Scientist: The target is a bacterial nucleotidyltransferase family protein: MKTNHIKVKLPKQKIADFCRRHHIRKLAVFGSALREDFRPDSDLDVLVEFEPGRTPGLAFFGMEQELSELLGRKVDLNTPQFLSSYFRDQVLAEAEVQYAEP

The starting nanobody, numbered sequentially, is: QVQLVESGGGSVQAGGSLRLSCAASGSILGEGGSGWYRQAPGKQRELVAAILGDGSLVYADFVKGRFTISRDNAKNTVYLQMNSLKPEDTAVYYCKALLRELGPNPIAGTYWGQGTQVTVSS

Predicted structure:
Amino acid sequence: MKTNHIKVKLPKQKIADFCRRHHIRKLAVFGSALREDFRPDSDLDVLVEFEPGRTPGLAFFGMEQELSELLGRKVDLNTPQFLSSYFRDQVLAEAEVQYAEP
Amino acid sequence: QVQLVESGGGSVQAGGSLRLSCAASGSILGEGGSGWYRQAPGKQRELVAAILGDGSLVYADFVKGRFTISRDNAKNTVYLQMNSLKPEDTAVYYCKALLRELGPNPIAGTYWGQGTQVTVSS
């Protein structure tokens, strides 16, 4: 079991609404938010998985700003498809889920 | 420590070319995606081009074939070749990469360079 825990409190309902609007089935936090040296002004690394067949194309790269405004801090948005297979598995295993479809 | 260092910016006249470089240290490019973004004064930072972790390439619509992103794994560097530059391309260009810090407790994360200025005169 991983001992890493997210070092910031996030608005779960606002995140859920965002995910439903954008056809995201899972949203997780990784990166510096899992480290003891996470700062109040640190960027937030976020990983999203889209519902099958709902990948947004280039609009994905623009969602970063929308989520940043919603969360009140800079977000670096990623998807598993941006990652090599092995790296993807490692990142998914360490990420902390914030939203998942029932 | 992970660092991304951009270079190759400068001033050129419209129609000219520049080649931007982003060298990584403290980690190896290629496992996560990497790419180039730009920000003009008073505007939001926007994607220019990216190489995804699976090797596929993404270009913003405004590039229209004028720019080419590439990566040289032996030099741990990602490049942006910019041709047919227009005054509208004037911006600070940033390198971004998703990397895993080398060391005993590696956690993946997003890193940004400090940016390099590109100025295109009419």

Colleague: Every structure and change in binding here is predicted, not measured.

Scientist: Would ordering L98->W give me a better binder than I have now?

Colleague: No, a far worse one is predicted. Leucine 98, in CDR3, rests against the target's F30, L83 and F87. Tryptophan yields no reliable pose, probably because it is too bulky for that hydrophobic patch.

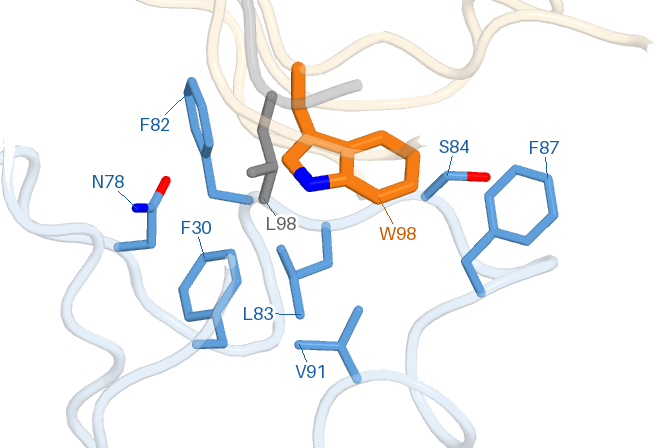
L98->W near target F30, L83 and F87, with the old side chain gray, the new orange and target residues blue. In every panel, a dashed line is a polar contact in that particular model; the text goes by what most predictions agree on, which may be fewer bonds.

Scientist: Is E31->D with L98->V harmful or helpful to the complex?

Colleague: Helpful in the prediction, so both are kept. In CDR1, glutamate's backbone bonds to target S84 give way to aspartate's hydrogen bonds with S84 and S85. Valine keeps leucine's hydrophobic partners and adds target F82. Either mutation could drive the gain, which comes despite binder R100 losing its salt bridge to target E94.

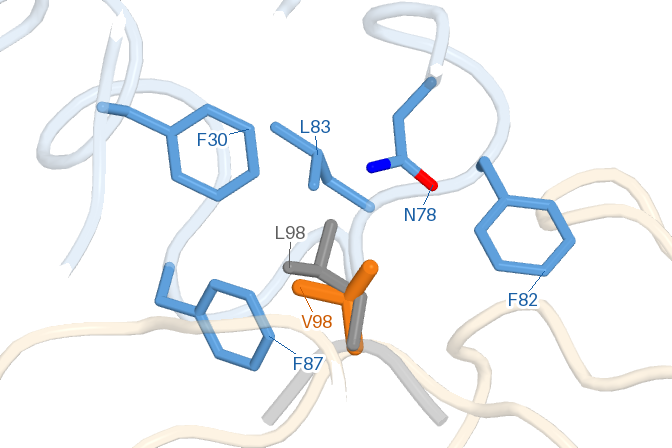
L98->V among target F30, F82, L83 and F87.

Scientist: Which direction does binding move with R100->P and I107->V?

Colleague: Downward, as modelled. In CDR3, valine preserves isoleucine's contacts with target G31 and R35. Proline still meets target F87 but lacks arginine's hydrogen bond to Q90, a possible cause of the drop.

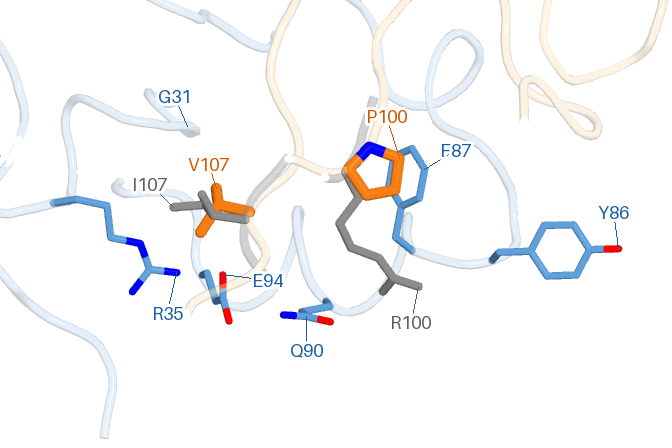
R100->P and I107->V near target G31, R35, F87 and Q90.

Scientist: Would I51->A, G53->A and T110->V make a better binder?

Colleague: No, the prediction is far worse, with no dependable pose. In CDR2, I51 only grazes target F82, and G53 bonds to Q81's backbone. T110, in CDR3, hydrogen-bonds to target D45 and N78. Valine lacks its hydroxyl, which may matter, but the three mutations can't be separated.

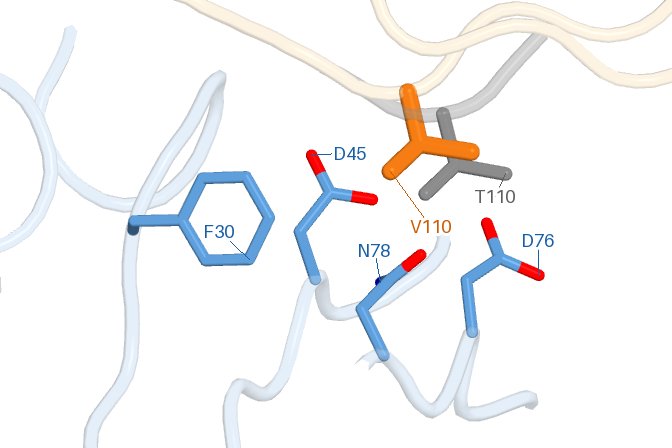
T110->V beside target D45, D76 and N78.

Scientist: Does G53->Q alone harm or help?

Colleague: It is predicted to help, and joins the best design so far. Glutamine retains the backbone bond to target Q81, lies against Q81, L83 and S84, and hydrogen-bonds to R88. Its long, polar side chain apparently reaches surface that glycine leaves unused.

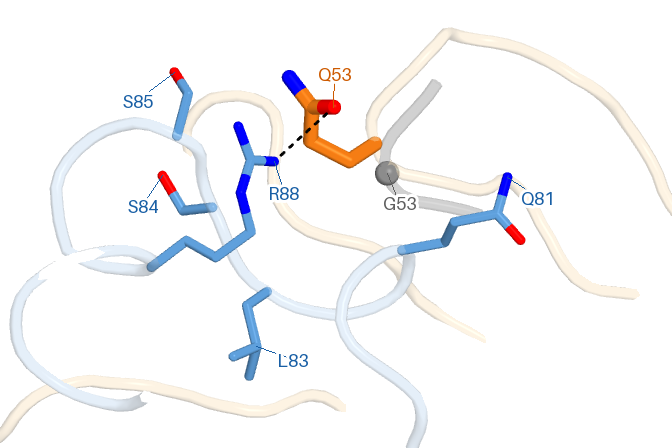
G53->Q with target Q81, L83, S84 and R88.

Scientist: Where does binding go with G109->S?

Colleague: Sharply downward in the prediction. This CDR3 glycine brushes target F30 and D45, and serine adds only faint contact with G31 and S32. Those contacts don't explain the drop.

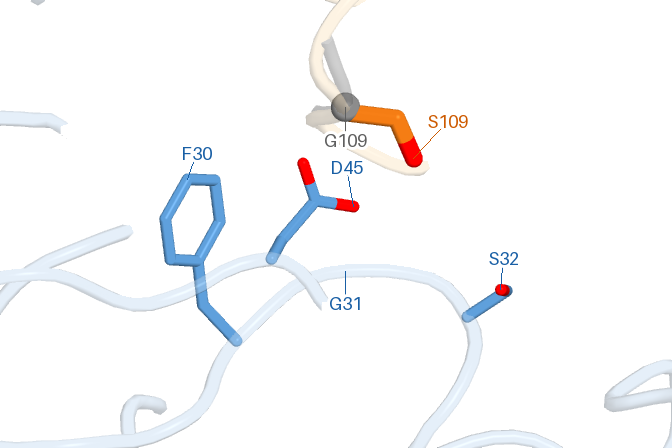
G109->S near target F30, G31, S32 and D45.

Scientist: Would ordering Q53->W with Y59->L improve my binder?

Colleague: No, expect a far worse one. Tryptophan meets only target S84, giving up glutamine's bonds to Q81 and R88, which plausibly costs binding. Also in CDR2, leucine loses tyrosine's light touch on target L58, while binder V98 slips away from target F30.

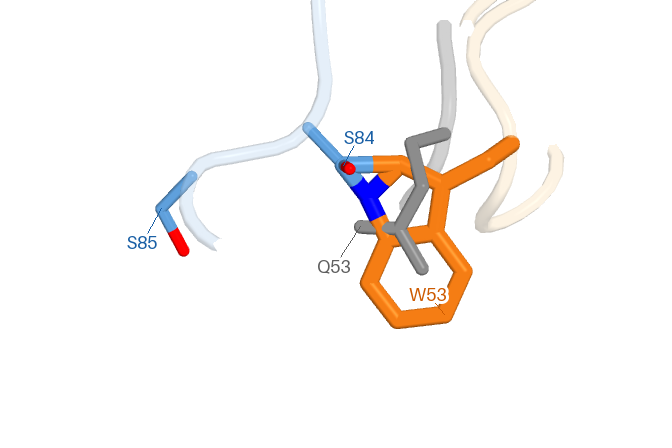
Q53->W near target S84 and S85, with the old binder laid onto the new pose.

Scientist: Are L29->G, I107->W and A108->M harmful or helpful together?

Colleague: Very harmful, by prediction, and no convincing pose emerges. L29, in CDR1, has no stable contact, whereas I107 sits against target G31 and R35, and A108 against F87. Enlarging both CDR3 neighbors may crowd the interface.

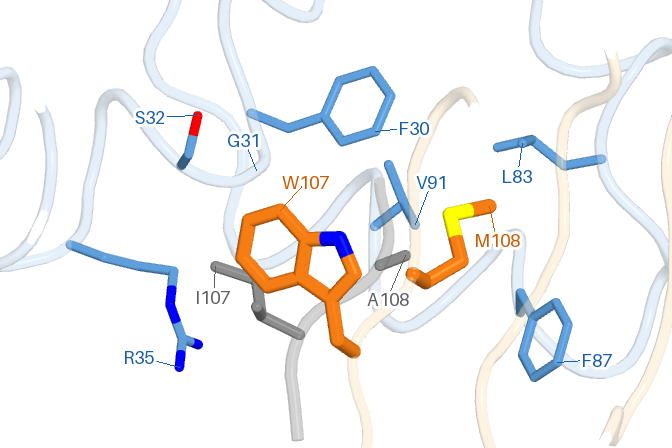
I107->W and A108->M near target F30, G31, R35 and F87.

Scientist: Which way does binding move with D31->Y, L52->Q and V58->A?

Colleague: Predicted binding falls. Tyrosine loses aspartate's hydrogen bonds to target S84 and S85. In CDR2, glutamine only skims target Q81 and F82, where leucine fits closely, and alanine loses a faint contact with L58. Binder Q53 also loses its bond to target R88, so several losses may contribute.

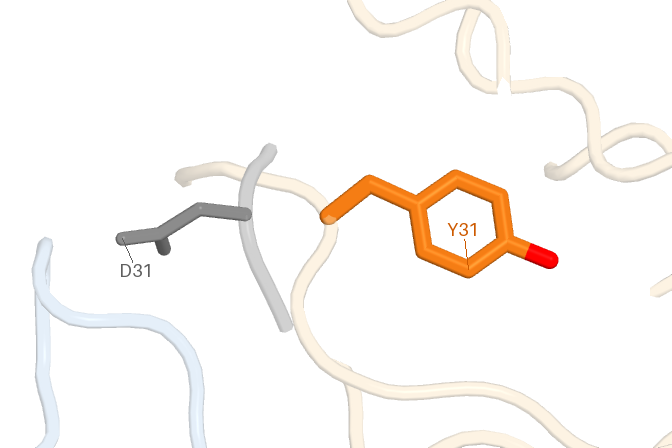
D31->Y, with the old binder laid onto the new pose and no target residue close enough to draw.

Scientist: Would D31->P, N105->R and T110->Q give me a better binder?

Colleague: No, a far worse one is predicted, without a trustworthy pose. Proline cannot supply aspartate's side-chain bonds to the target serines, and glutamine may be too long for threonine's site by target D45. N105, in CDR3, bonds through its backbone to target R35, so arginine there could bring like charges together.

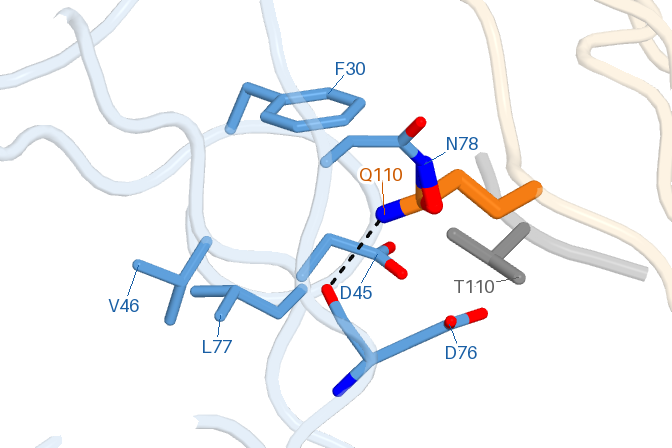
T110->Q near target D45, D76 and N78.

Scientist: Is L29->Y with G33->W harmful or helpful?

Colleague: Strongly harmful, as computed. Neither residue at 29 makes lasting contact. Tryptophan keeps this CDR1 glycine's backbone bond to target F82 and adds packing there, but binder Q53 loses target Q81 and framework Y37 loses target F61. The added bulk may displace those contacts.

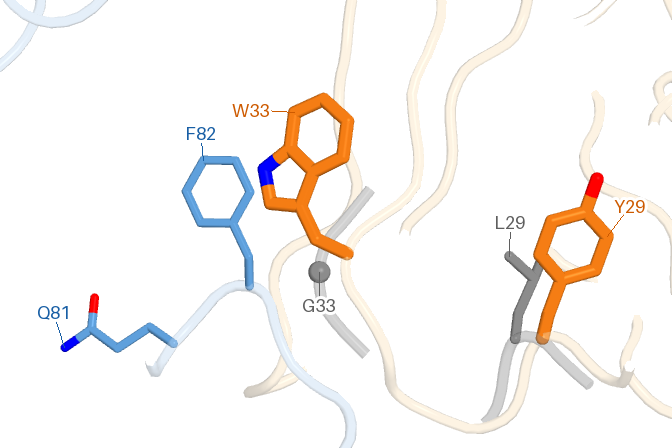
G33->W and L29->Y, with target Q81 and F82.

Scientist: What direction does binding take with G33->A and L52->S?

Colleague: Steeply downward in the prediction, and the pose is uncertain. Alanine adds a methyl where the binder's backbone meets target F82, while serine removes leucine's hydrophobic cover over Q81 and F82. Either could be responsible.

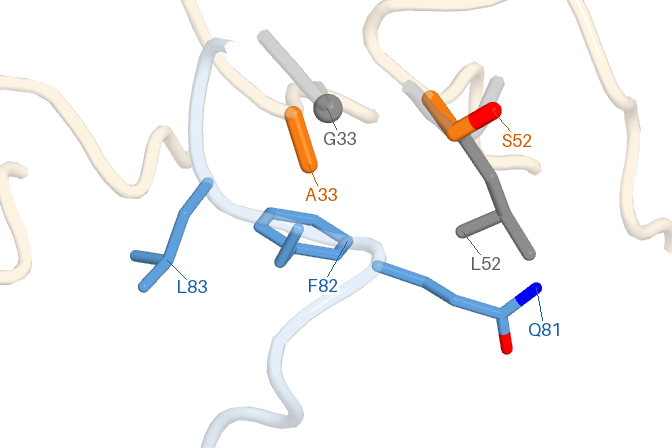
G33->A and L52->S near target Q81, F82 and L83, with the variant laid onto the earlier design's pose.

Scientist: Would ordering S34->F, Q53->H and T110->N get me a better binder?

Colleague: No, expect far worse, with no credible pose. Phenylalanine enlarges a CDR1 serine that just reaches target F82. Histidine may miss glutamine's bond to target R88, and asparagine may not reproduce threonine's bonds to D45 and N78. No single cause is isolated.

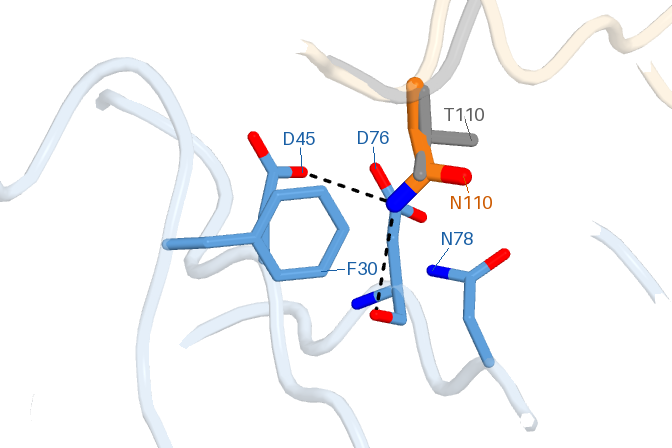
T110->N beside target D45, D76 and N78.

Scientist: Does L52->I with G109->H hurt or help?

Colleague: It is predicted to hurt. Histidine gains packing against target G31, but isoleucine only grazes Q81 and F82. Leucine's shape may therefore matter as well as its hydrophobicity, though histidine could share the blame.

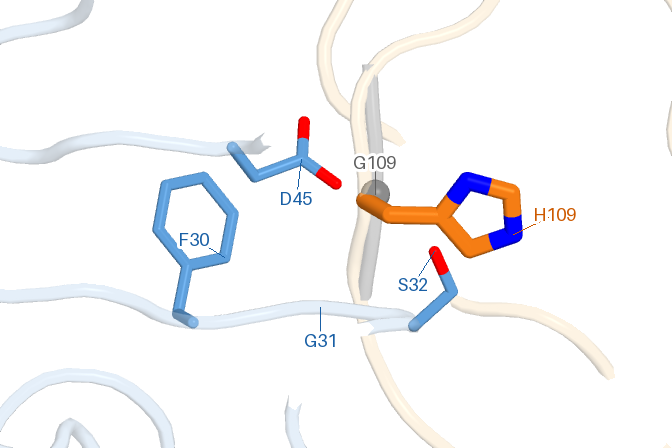
G109->H near target F30, G31, S32 and D45.

Scientist: Which direction does binding move with G30->D and G32->Q?

Colleague: Downward, as modelled. These CDR1 glycines make little contact. Aspartate now meets target Y86 and glutamine meets S84, yet binder Q53 loses its packing against target Q81. The loop may need glycine's flexibility more than extra contacts.

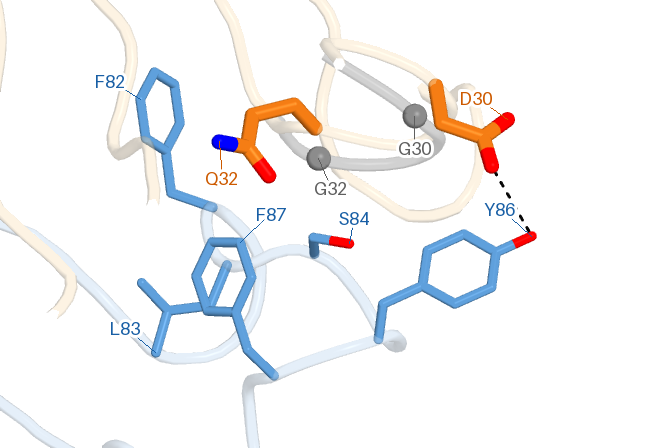
G30->D and G32->Q near target F82, S84 and Y86.

Scientist: Would S34->V, G103->A and G109->S give me a better binder?

Colleague: Yes, a better one is predicted, and all three are kept. Valine, like serine, just brushes target F82. Position 103, in CDR3, still has no stable contact, and S109 lightly touches target F30, G31, S32 and D45. Binder L52 and Q53 even lose some packing, so contacts don't explain the gain. G109->S fares badly alone, suggesting that its effect depends on the accompanying mutations.

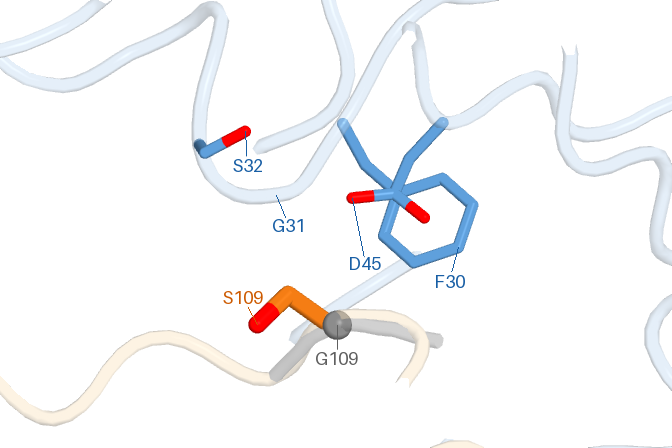
G109->S beside target F30, G31, S32 and D45.

Scientist: Which design is best overall?

Colleague: That variant, carrying E31->D, S34->V, G53->Q, L98->V, G103->A and G109->S. It has a confidently modelled interface and is predicted to bind far better than the start: QVQLVESGGGSVQAGGSLRLSCAASGSILGDGGVGWYRQAPGKQRELVAAILQDGSLVYADFVKGRFTISRDNAKNTVYLQMNSLKPEDTAVYYCKAVLRELAPNPIASTYWGQGTQVTVSS

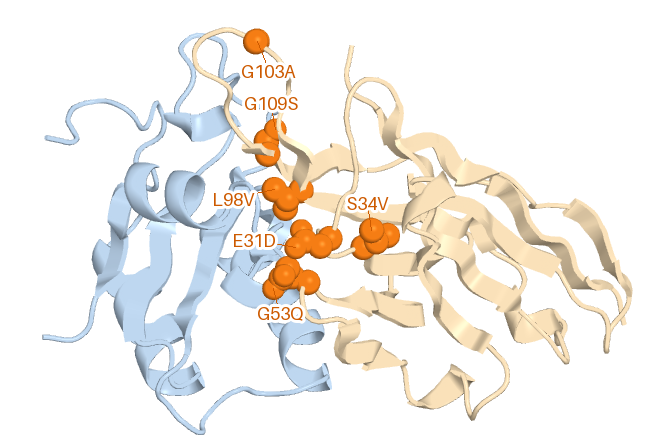
The final complex, with the target pale blue, the binder pale orange and side chains that differ from the start as orange spheres.

Scientist: What does this target want from a binder?

Colleague: The predictions favor a compact hydrophobic residue at binder 98, against target F30, F82, L83 and F87. Around it they favor polar partners: D31 for target S84 and S85, Q53 for Q81 and R88, R100 for Q90, and T110 for D45 and N78. Of these, only Q53's benefit is isolated by a single mutation.

The best model also retains G33's backbone bond to target F82, K96's salt bridge to E64, and packing by Y37, L47 and V58 against F61, though none is tested alone.

The predictions argue against tryptophan at 98 and, less directly, against bulky rings at 33, 53 and 107 or replacing L52, T110 or the CDR1 glycines. They favor S109 only in combination with V34 and A103.